# A minibinder on the surface of dihydroneopterin aldolase

The surface covered by this binder is made of a short helix, neighbouring stretches of strand, and loops, one of them rich in proline and glycine. It belongs to 7,8-dihydroneopterin aldolase from Bacteroidota, an enzyme of folate synthesis. Every structure and binding outcome described here is computed rather than measured.

Target sequence: MQITIKLKKMRFYAYHGLLPQERITGNNFVVEIIFTADVARSLESDNVDDTINYAAVYNLVKAEMAKPSRLLEHVAGRIFSKIKASFPEITSLKVALAKLNPPVGGEVDASEVIITDNGHPQL

Starting binder, 82 residues: SETRRAIEALERSARRALDSGEKDKEAFEKNFEAIMKSAAENGEFPYNPGMLEAASKPKNGAEALEFVRALRALFEQYLRSR

Structure prediction before any mutation:
Amino acid sequence: MQITIKLKKMRFYAYHGLLPQERITGNNFVVEIIFTADVARSLESDNVDDTINYAAVYNLVKAEMAKPSRLLEHVAGRIFSKIKASFPEITSLKVALAKLNPPVGGEVDASEVIITDNGHPQL
Amino acid sequence: SETRRAIEALERSARRALDSGEKDKEAFEKNFEAIMKSAAENGEFPYNPGMLEAASKPKNGAEALEFVRALRALFEQYLRSR
């Protein structure tokens, strides 16, 4: 049995950006994580050791968001790789990273990068 | 624009912060916060409480000036795109 878990709209102030001024002044970012894992025992045992610790996932994301990068896909890639390595029971992972109010031409609410596993269709 | 003028004034005060004192740093941060709140109220830039932490990172007038010049360059991106 597999469970799908979401960490919705985790908010960070961070310094990622291609423009040098972005890496000085910072901006708001939103991270959303969706993962599927084989945790059948946690449905029966009410034991934290039988499930994925949401706080651990959040702290991992927080640590990577604190390391500035030029490209959003580089940050999202680090988050994706670290989560997969830390939680091998995850069978499907989606990482969405959005920069709010990006300094681009035109009015844009957010620019978002989404990384997902190749083996699992999105429903 | 009114926001551009306010940022230019902040830039001038940032040079005075080259003499760096706790009073001057606090004044710089308060002036920055007021500008950002006003710009958000006018729809010129989204207010962003995290920017207050960013504005507190400069440790001397040279770093404060670098921060304000970065802010000015960023605002020019927003103002031109609007």
């Amino acid at each position: 049995m597999q469970i799908t878990i979401k960490l919705k709209k985790m908010r960070f102030y961070a310094y990622h950006g291609l423009l040098p001024q972005e890496r000085i002044t910072g901006n708001n970012f939103v991270v959303e994580i969706i993962f599927t894992a084989d945790v059948a025992r946690s449905l029966e045992s009410d034991n934290v050791d039988d499930t994925i610790n949401y706080a651990a996932v959040y702290n991992l994301v927080k640590a990577e968001m604190a390391k500035p990068s030029r490209l959003l896909e580089h940050v999202a890639g680090r988050i994706f790789s670290k989560i997969k390595a830390s939680f091998p029971e995850i069978t499907s992972l989606k990482v969405a990273l959005a920069k709010l109010n990006p300094p681009v031409g035109g009015e844009v609410d957010a620019s978002e990068v989404i990384i997902t596993d190749n083996g699992h269709p999105q429903l | 624009s009114e926001t551009r003028r306010a940022i230019e004034a902040l830039e001038r005060s940032a040079r005075r912060a080259l003499d760096s004192g706790e009073k001057d740093k606090e004044a710089f941060e308060k002036n920055f916060e007021a500008i950002m709140k006003s710009a958000a109220e006018n729809g010129e830039f989204p207010y962003n409480p995290g920017m207050l932490e960013a504005a507190s990172k400069p440790k001397n007038g040279a770093e404060a000036l670098e921060f304000v010049r970065a802010l000015r360059a960023l605002f020019e991106q927003y103002l031109r795109s609007r």

The binder meets the target through its third and fourth helices, the loop before the third, and its C-terminal tail. Each step alters the working design, meaning the best one so far, and is judged against it.

## The fourth helix and its flanking loops

The first step puts glutamine in place of Glu66 and isoleucine in place of Ala73. Should these replacements be adopted, the target is predicted to be held more weakly. In the starting binder, Glu66 rests against the target's Ile24 and Ala73 against its Gln21, whereas the variant has no reliable placement. A branched side chain may crowd the space that alanine fits, but the effects of the pair cannot be separated.

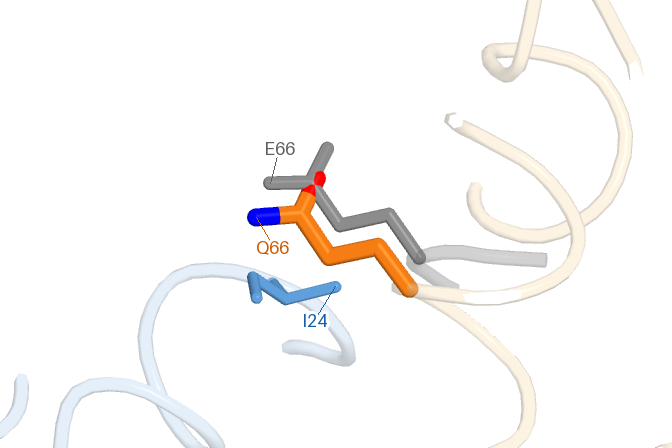
Glutamine in place of Glu66 near the target's Ile24, with the old side chain gray, the new one orange and target residues blue. Each close-up shows one of several predicted models, with close polar atoms joined by dashes; the discussion ignores those that don't recur across predictions.

In the variant with tyrosine in place of Asn48 and histidine in place of Leu74, the predicted bond with the target is stronger. Asn48 touches the target's Tyr13 and hydrogen-bonds to its Asn28, while tyrosine lies against both and hydrogen-bonds to its Asn101. Histidine keeps leucine's contacts with the target's Gln21 and Pro103 and adds a hydrogen bond to Thr25. The binder's Tyr78 loses its bond to the Asn101 backbone. Rings with polar groups plausibly suit this partly polar surface, although neither can take sole credit. Both enter the working design.

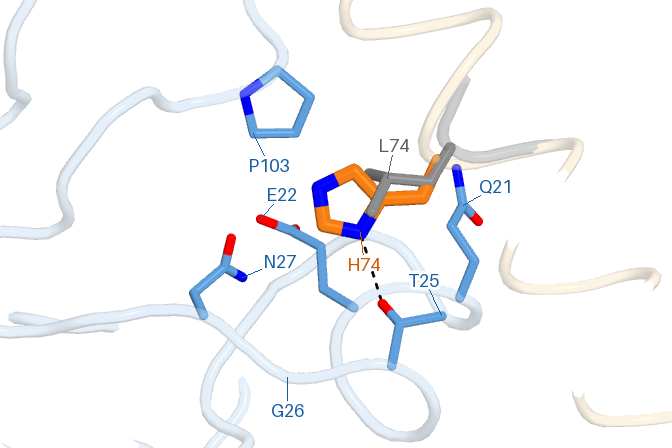
Histidine in place of Leu74, with the target's Gln21, Thr25, Asn27 and Pro103.

With valine in place of Pro46 and histidine in place of Arg82, predicted affinity seems lower. Valine meets the target's Asn101 just as proline does. Arg82, which formed a salt bridge with the target's Glu107 at the start, now only grazes Gly106, and histidine only grazes Glu107. The binder's His74 also slips off Gln21. These small shifts explain little, though losing proline may loosen the binder's loop.

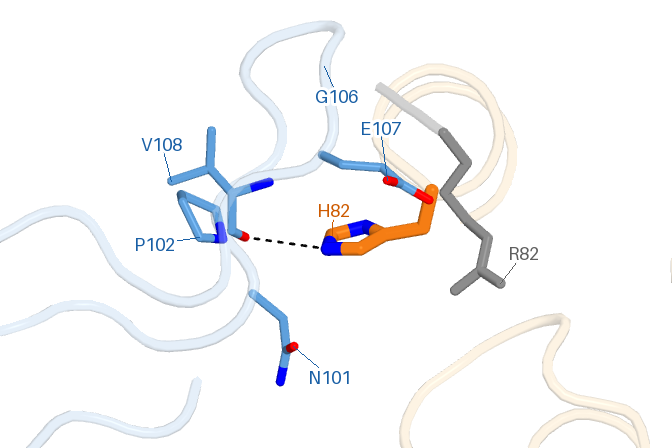
Histidine in place of Arg82, with the target's Gly106 and Glu107.

## The loop facing the target's Tyr13

Against the working design, phenylalanine in place of Tyr48 with glutamine in place of Met51 likely loses heavily on predicted binding. No dependable arrangement of the complex emerges. Phenylalanine lacks the hydroxyl available for bonding to the target's Asn101, and glutamine puts a polar amide where methionine lies against the target's Tyr13. Either change could be responsible.

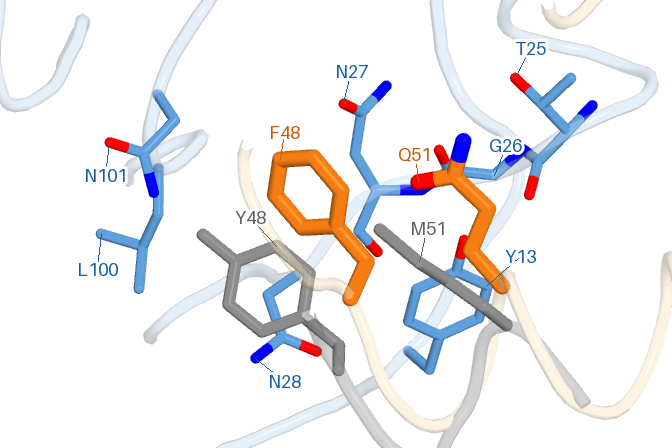
Phenylalanine in place of Tyr48 and glutamine in place of Met51, laid onto the working design's pose near the target's Tyr13, Thr25 and Asn101.

Should aspartate be adopted in place of Tyr48, and alanine in place of Arg80, the target is expected to be held far more weakly. The variant cannot be placed with confidence. Arg80 only brushes the target's Gly105, so suspicion falls more on the short, charged aspartate, which is poorly suited to covering the target's Tyr13.

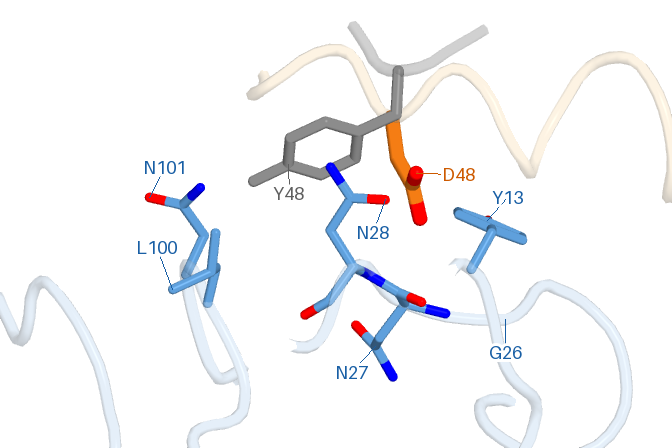
Aspartate in place of Tyr48, laid onto the working design's pose near the target's Tyr13, Asn28 and Asn101.

In the variant with asparagine in place of Tyr48 and proline in place of Ala73, the modelled bond is far weaker, and the binder's position is uncertain. Asparagine allowed a defined interface in the starting binder, which points toward proline as an important part of the cost. Lacking a backbone amide hydrogen, it could distort the fourth helix just where alanine meets the target's Gln21.

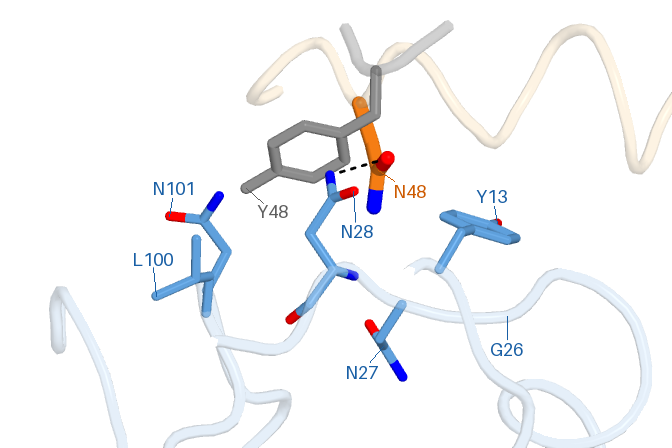
Asparagine in place of Tyr48, with the target's Tyr13, Asn28 and Asn101.

## Between the target's Thr25 and Pro103

With glutamate in place of Gln77, predicted affinity seems about the same. Both side chains lie against the target's Leu19 and Pro103, and the binder's Ser81 gains a hydrogen bond to the Gly106 backbone. Their similar shape apparently matters more than their difference in charge. The working design keeps glutamine.

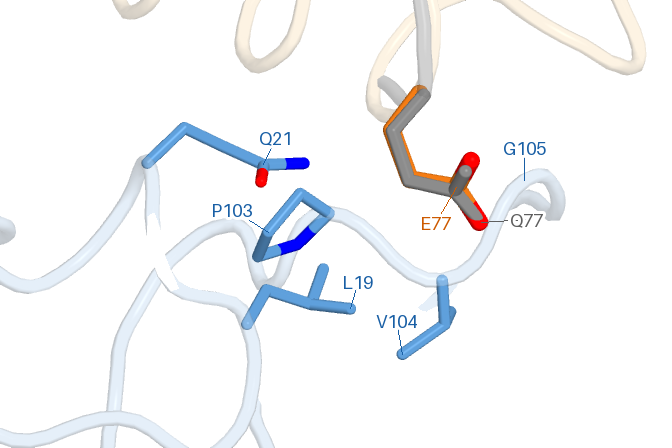
Glutamate in place of Gln77, with the target's Leu19, Pro103 and Gly105.

Against the working design, aspartate in place of Asn31 with phenylalanine in place of Leu71 likely wins on predicted binding. Position 31, in the second helix, makes no lasting contact with the target, and position 71 only skims the target's Thr25 with either side chain.

The changes appear elsewhere. The binder's Met51 gains contact with Thr25 as Ala54 loses it, Lys57 trades packing against the target's Tyr15 for a hydrogen bond, and His74 leaves Gln21 and bonds to Asn27. The pair may act indirectly, by adjusting how the binder's helices sit. Both replacements are carried forward.

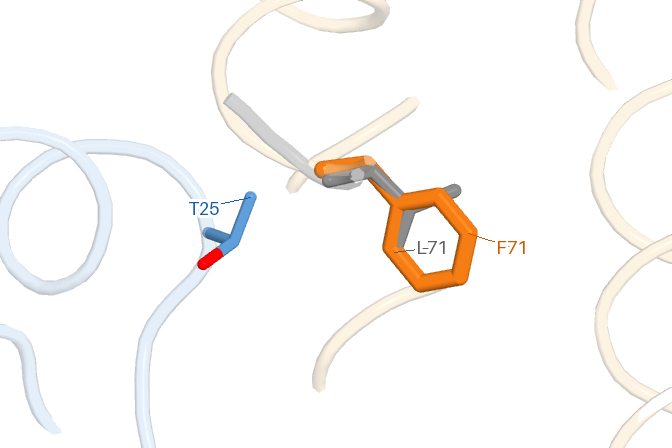
Phenylalanine in place of Leu71, beside the target's Thr25.

Should arginine be adopted in place of Gln77, the target is predicted to be held more weakly. Glutamine at this stage touches the target's Pro103, while arginine also reaches Leu19 and hydrogen-bonds to the Pro103 backbone. The binder's Ala54 and His74 regain Thr25 and Gln21, respectively. The added contacts do not explain the loss. Since glutamate was tolerated, arginine's length or positive charge may be the difficulty.

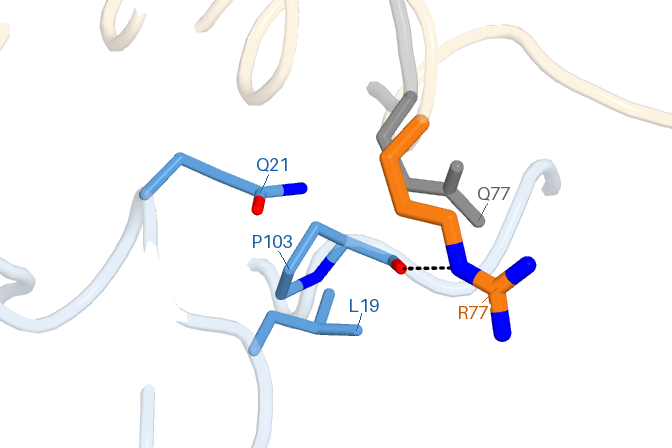
Arginine in place of Gln77, with the target's Leu19, Gln21 and Pro103.

In the variant with tryptophan in place of Phe71 and histidine in place of Tyr78, the computed bond is far weaker. Tryptophan sits more fully against the target's Thr25, and the binder's Met51 picks up Tyr13. Histidine, however, fails to sustain even tyrosine's light touch on the target's Asn101 and Pro103. The larger ring at 71 may disturb helix packing, or the smaller ring at 78 may leave the target's loop uncovered.

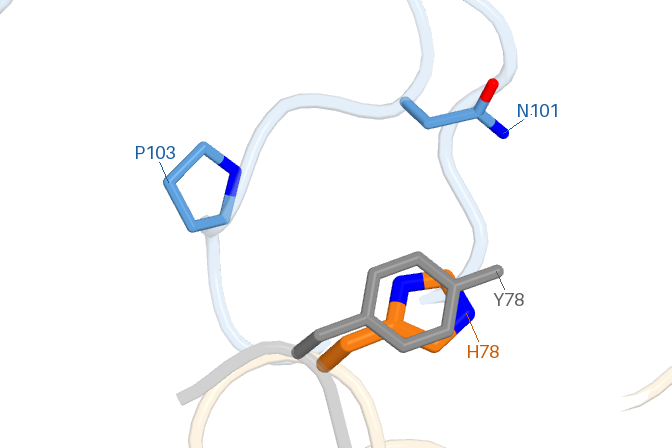
Histidine in place of Tyr78, with the target's Asn101 and Pro103.

## The third helix and the loop before it

With leucine in place of Met51, predicted affinity seems lower. Both residues touch the target's Thr25, and the binder's Ala54 now does too, but His74 loses its hydrogen bond to the target's Asn27. As both side chains are nonpolar, shape is the likelier cause: flexible methionine may settle where branched leucine shifts its neighbours.

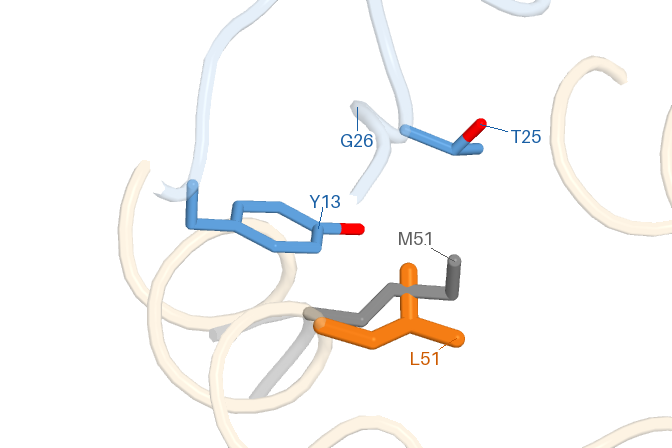
Leucine in place of Met51, with the target's Tyr13, Thr25 and Gly26.

Against the working design, methionine in place of Tyr48 likely wins on predicted binding. By now tyrosine's only steady partner is the target's Tyr13. Methionine keeps that contact, and the binder's Tyr78 settles onto the target's Pro103. Sulfur-containing side chains often pair well with aromatic rings, and a pliable one may let the rest of the binder seat better. Evidently this position needs neither a ring nor a hydroxyl here. Methionine joins the working design.

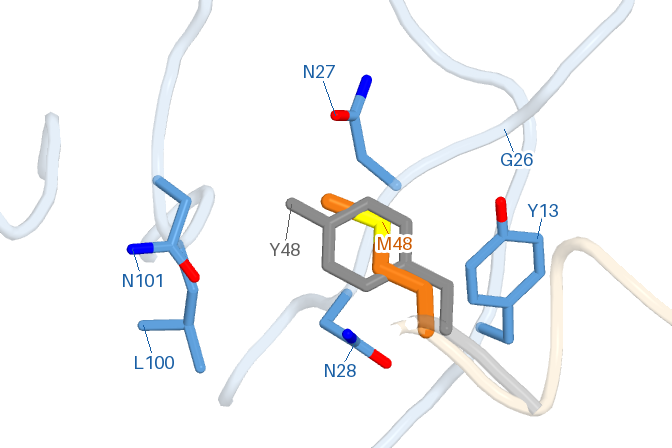
Methionine in place of Tyr48, with the target's Tyr13, Asn28 and Asn101.

## The centre and margins of the interface

Should valine be adopted in place of Ala70, and lysine in place of Arg80, the target is expected to be held far more weakly. The prediction finds no trustworthy placement. Ala70 nestles against the target's Gln21 and Ile24, whereas Arg80 merely grazes Gly105 and its charge is preserved by lysine. Crowding by valine is therefore the more plausible cause, though it is not tested alone.

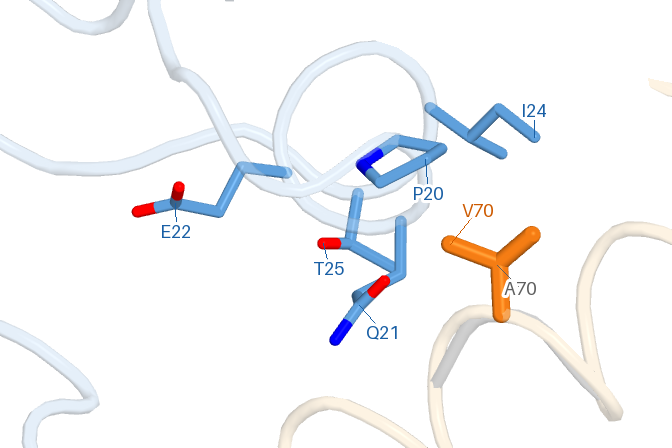
Valine in place of Ala70, laid onto the working design's pose near the target's Gln21, Ile24 and Thr25.

In the variant with alanine in place of Glu66, the predicted bond is about as strong as in the working design, which stays unchanged. The contact with the target's Ile24 disappears at no evident cost. Glutamate thus seems dispensable, which suggests that isoleucine at 73 was the greater problem in the first step.

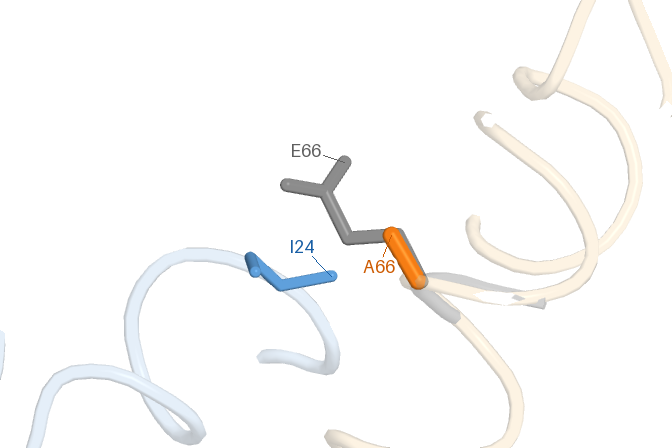
Alanine in place of Glu66, near the target's Ile24.

With arginine in place of Leu18 and valine in place of Pro58, predicted affinity seems about the same. Neither loop position keeps up any contact with the target, before or after. The binder's Lys57 loses its hydrogen bond to the target's Tyr15, so that bond may contribute little. The pair is not retained.

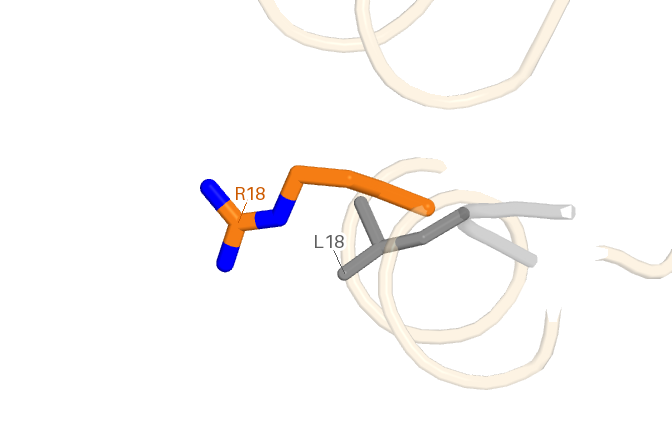
Arginine in place of Leu18, with no target residue close enough to be drawn.

Against the working design, glycine in place of Ala54 with phenylalanine in place of Tyr78 likely loses heavily on predicted binding. The variant has no well-defined position on the target. Glycine removes the methyl group that meets the target's Tyr15 and tends to destabilize helices. Phenylalanine removes the hydroxyl from a ring lying against the target's Asn101 and Pro103. Either loss, or both, could matter.

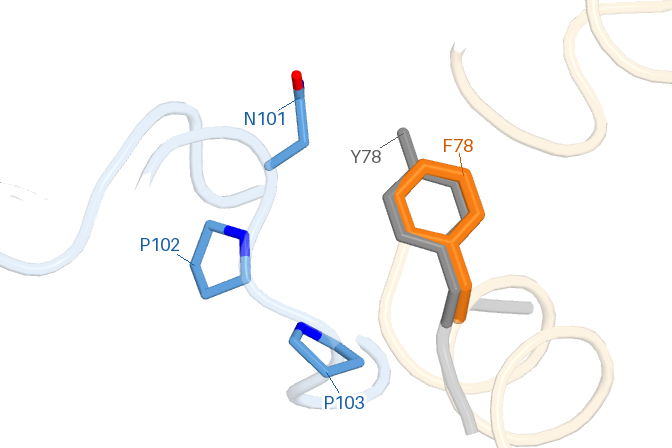
Phenylalanine in place of Tyr78, laid onto the working design's pose near the target's Asn101, Pro102 and Pro103.

Should asparagine be adopted in place of Met48, and leucine in place of His74, the target is predicted to be held far more weakly. These are the starting residues. Asparagine hydrogen-bonds to the target's Asn28 but leaves Tyr13. Leucine touches the target's Gln21, Thr25 and Pro103 but cannot form histidine's hydrogen bond to Thr25. The binder's Tyr78 recovers its bond to the Asn101 backbone, while Gln77 loses a backbone bond to Gly105. The result supports methionine and histidine together, without dividing the credit.

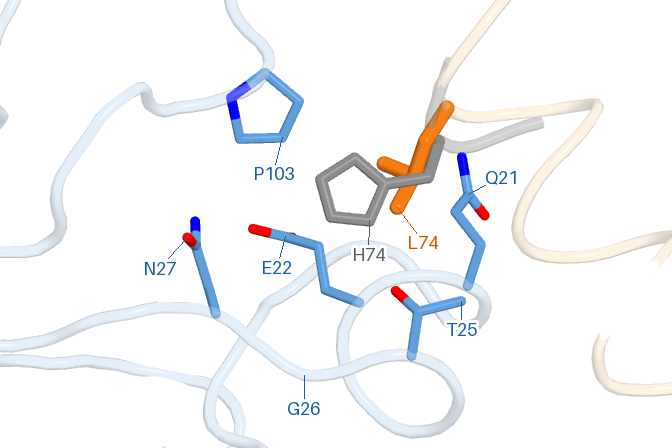
Leucine in place of His74, with the target's Gln21, Thr25, Asn27 and Pro103.

## What the target asks of a binder

The best design overall carries Asp31, Met48, Phe71 and His74. Its predicted binding is far better than that of the starting binder, and its interface is modelled with confidence.

Final binder: SETRRAIEALERSARRALDSGEKDKEAFEKDFEAIMKSAAENGEFPYMPGMLEAASKPKNGAEALEFVRAFRAHFEQYLRSR

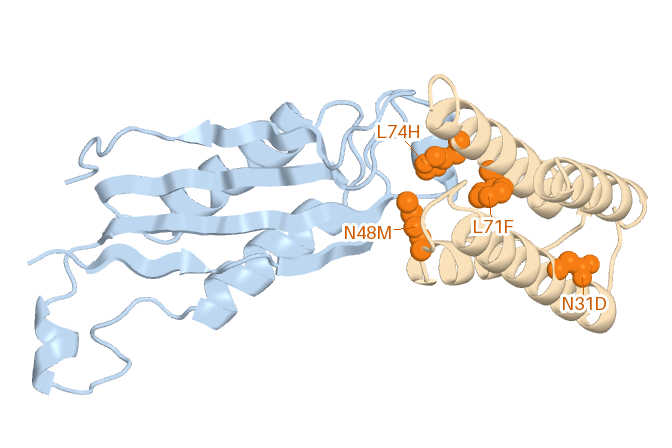
The whole final complex, with the target pale blue, the binder pale orange and the side chains that differ from the start as orange spheres.

The predictions favor flexible, nonpolar side chains against the target's Tyr13 and Thr25, supplied by the binder's Met48 and Met51. They favor histidine at binder position 74, which can both hydrogen-bond to Thr25 and lie against Pro103. The binder's Gln77 and Tyr78 cover the same proline, and backbone hydrogen bonds from Gln77 and Ser81 engage the target's Gly105. Phe71 and Asp31 are favored as a pair, probably for an indirect effect.

On the evidence of paired replacements, alanine is the preferred choice at binder positions 54, 70 and 73, where the helices approach the target's Tyr15, Gln21 and Ile24, and tyrosine is best kept at 78. There is more freedom at 18, 58 and 66, and glutamate can serve at 77.

The predictions argue against leucine at 51 and arginine at 77. Less directly, they discourage short polar residues at 48, branched side chains at 70 and 73, and proline or glycine at the alanine sites of the contacting helices. On this surface they favor a close fit over simply adding contacts.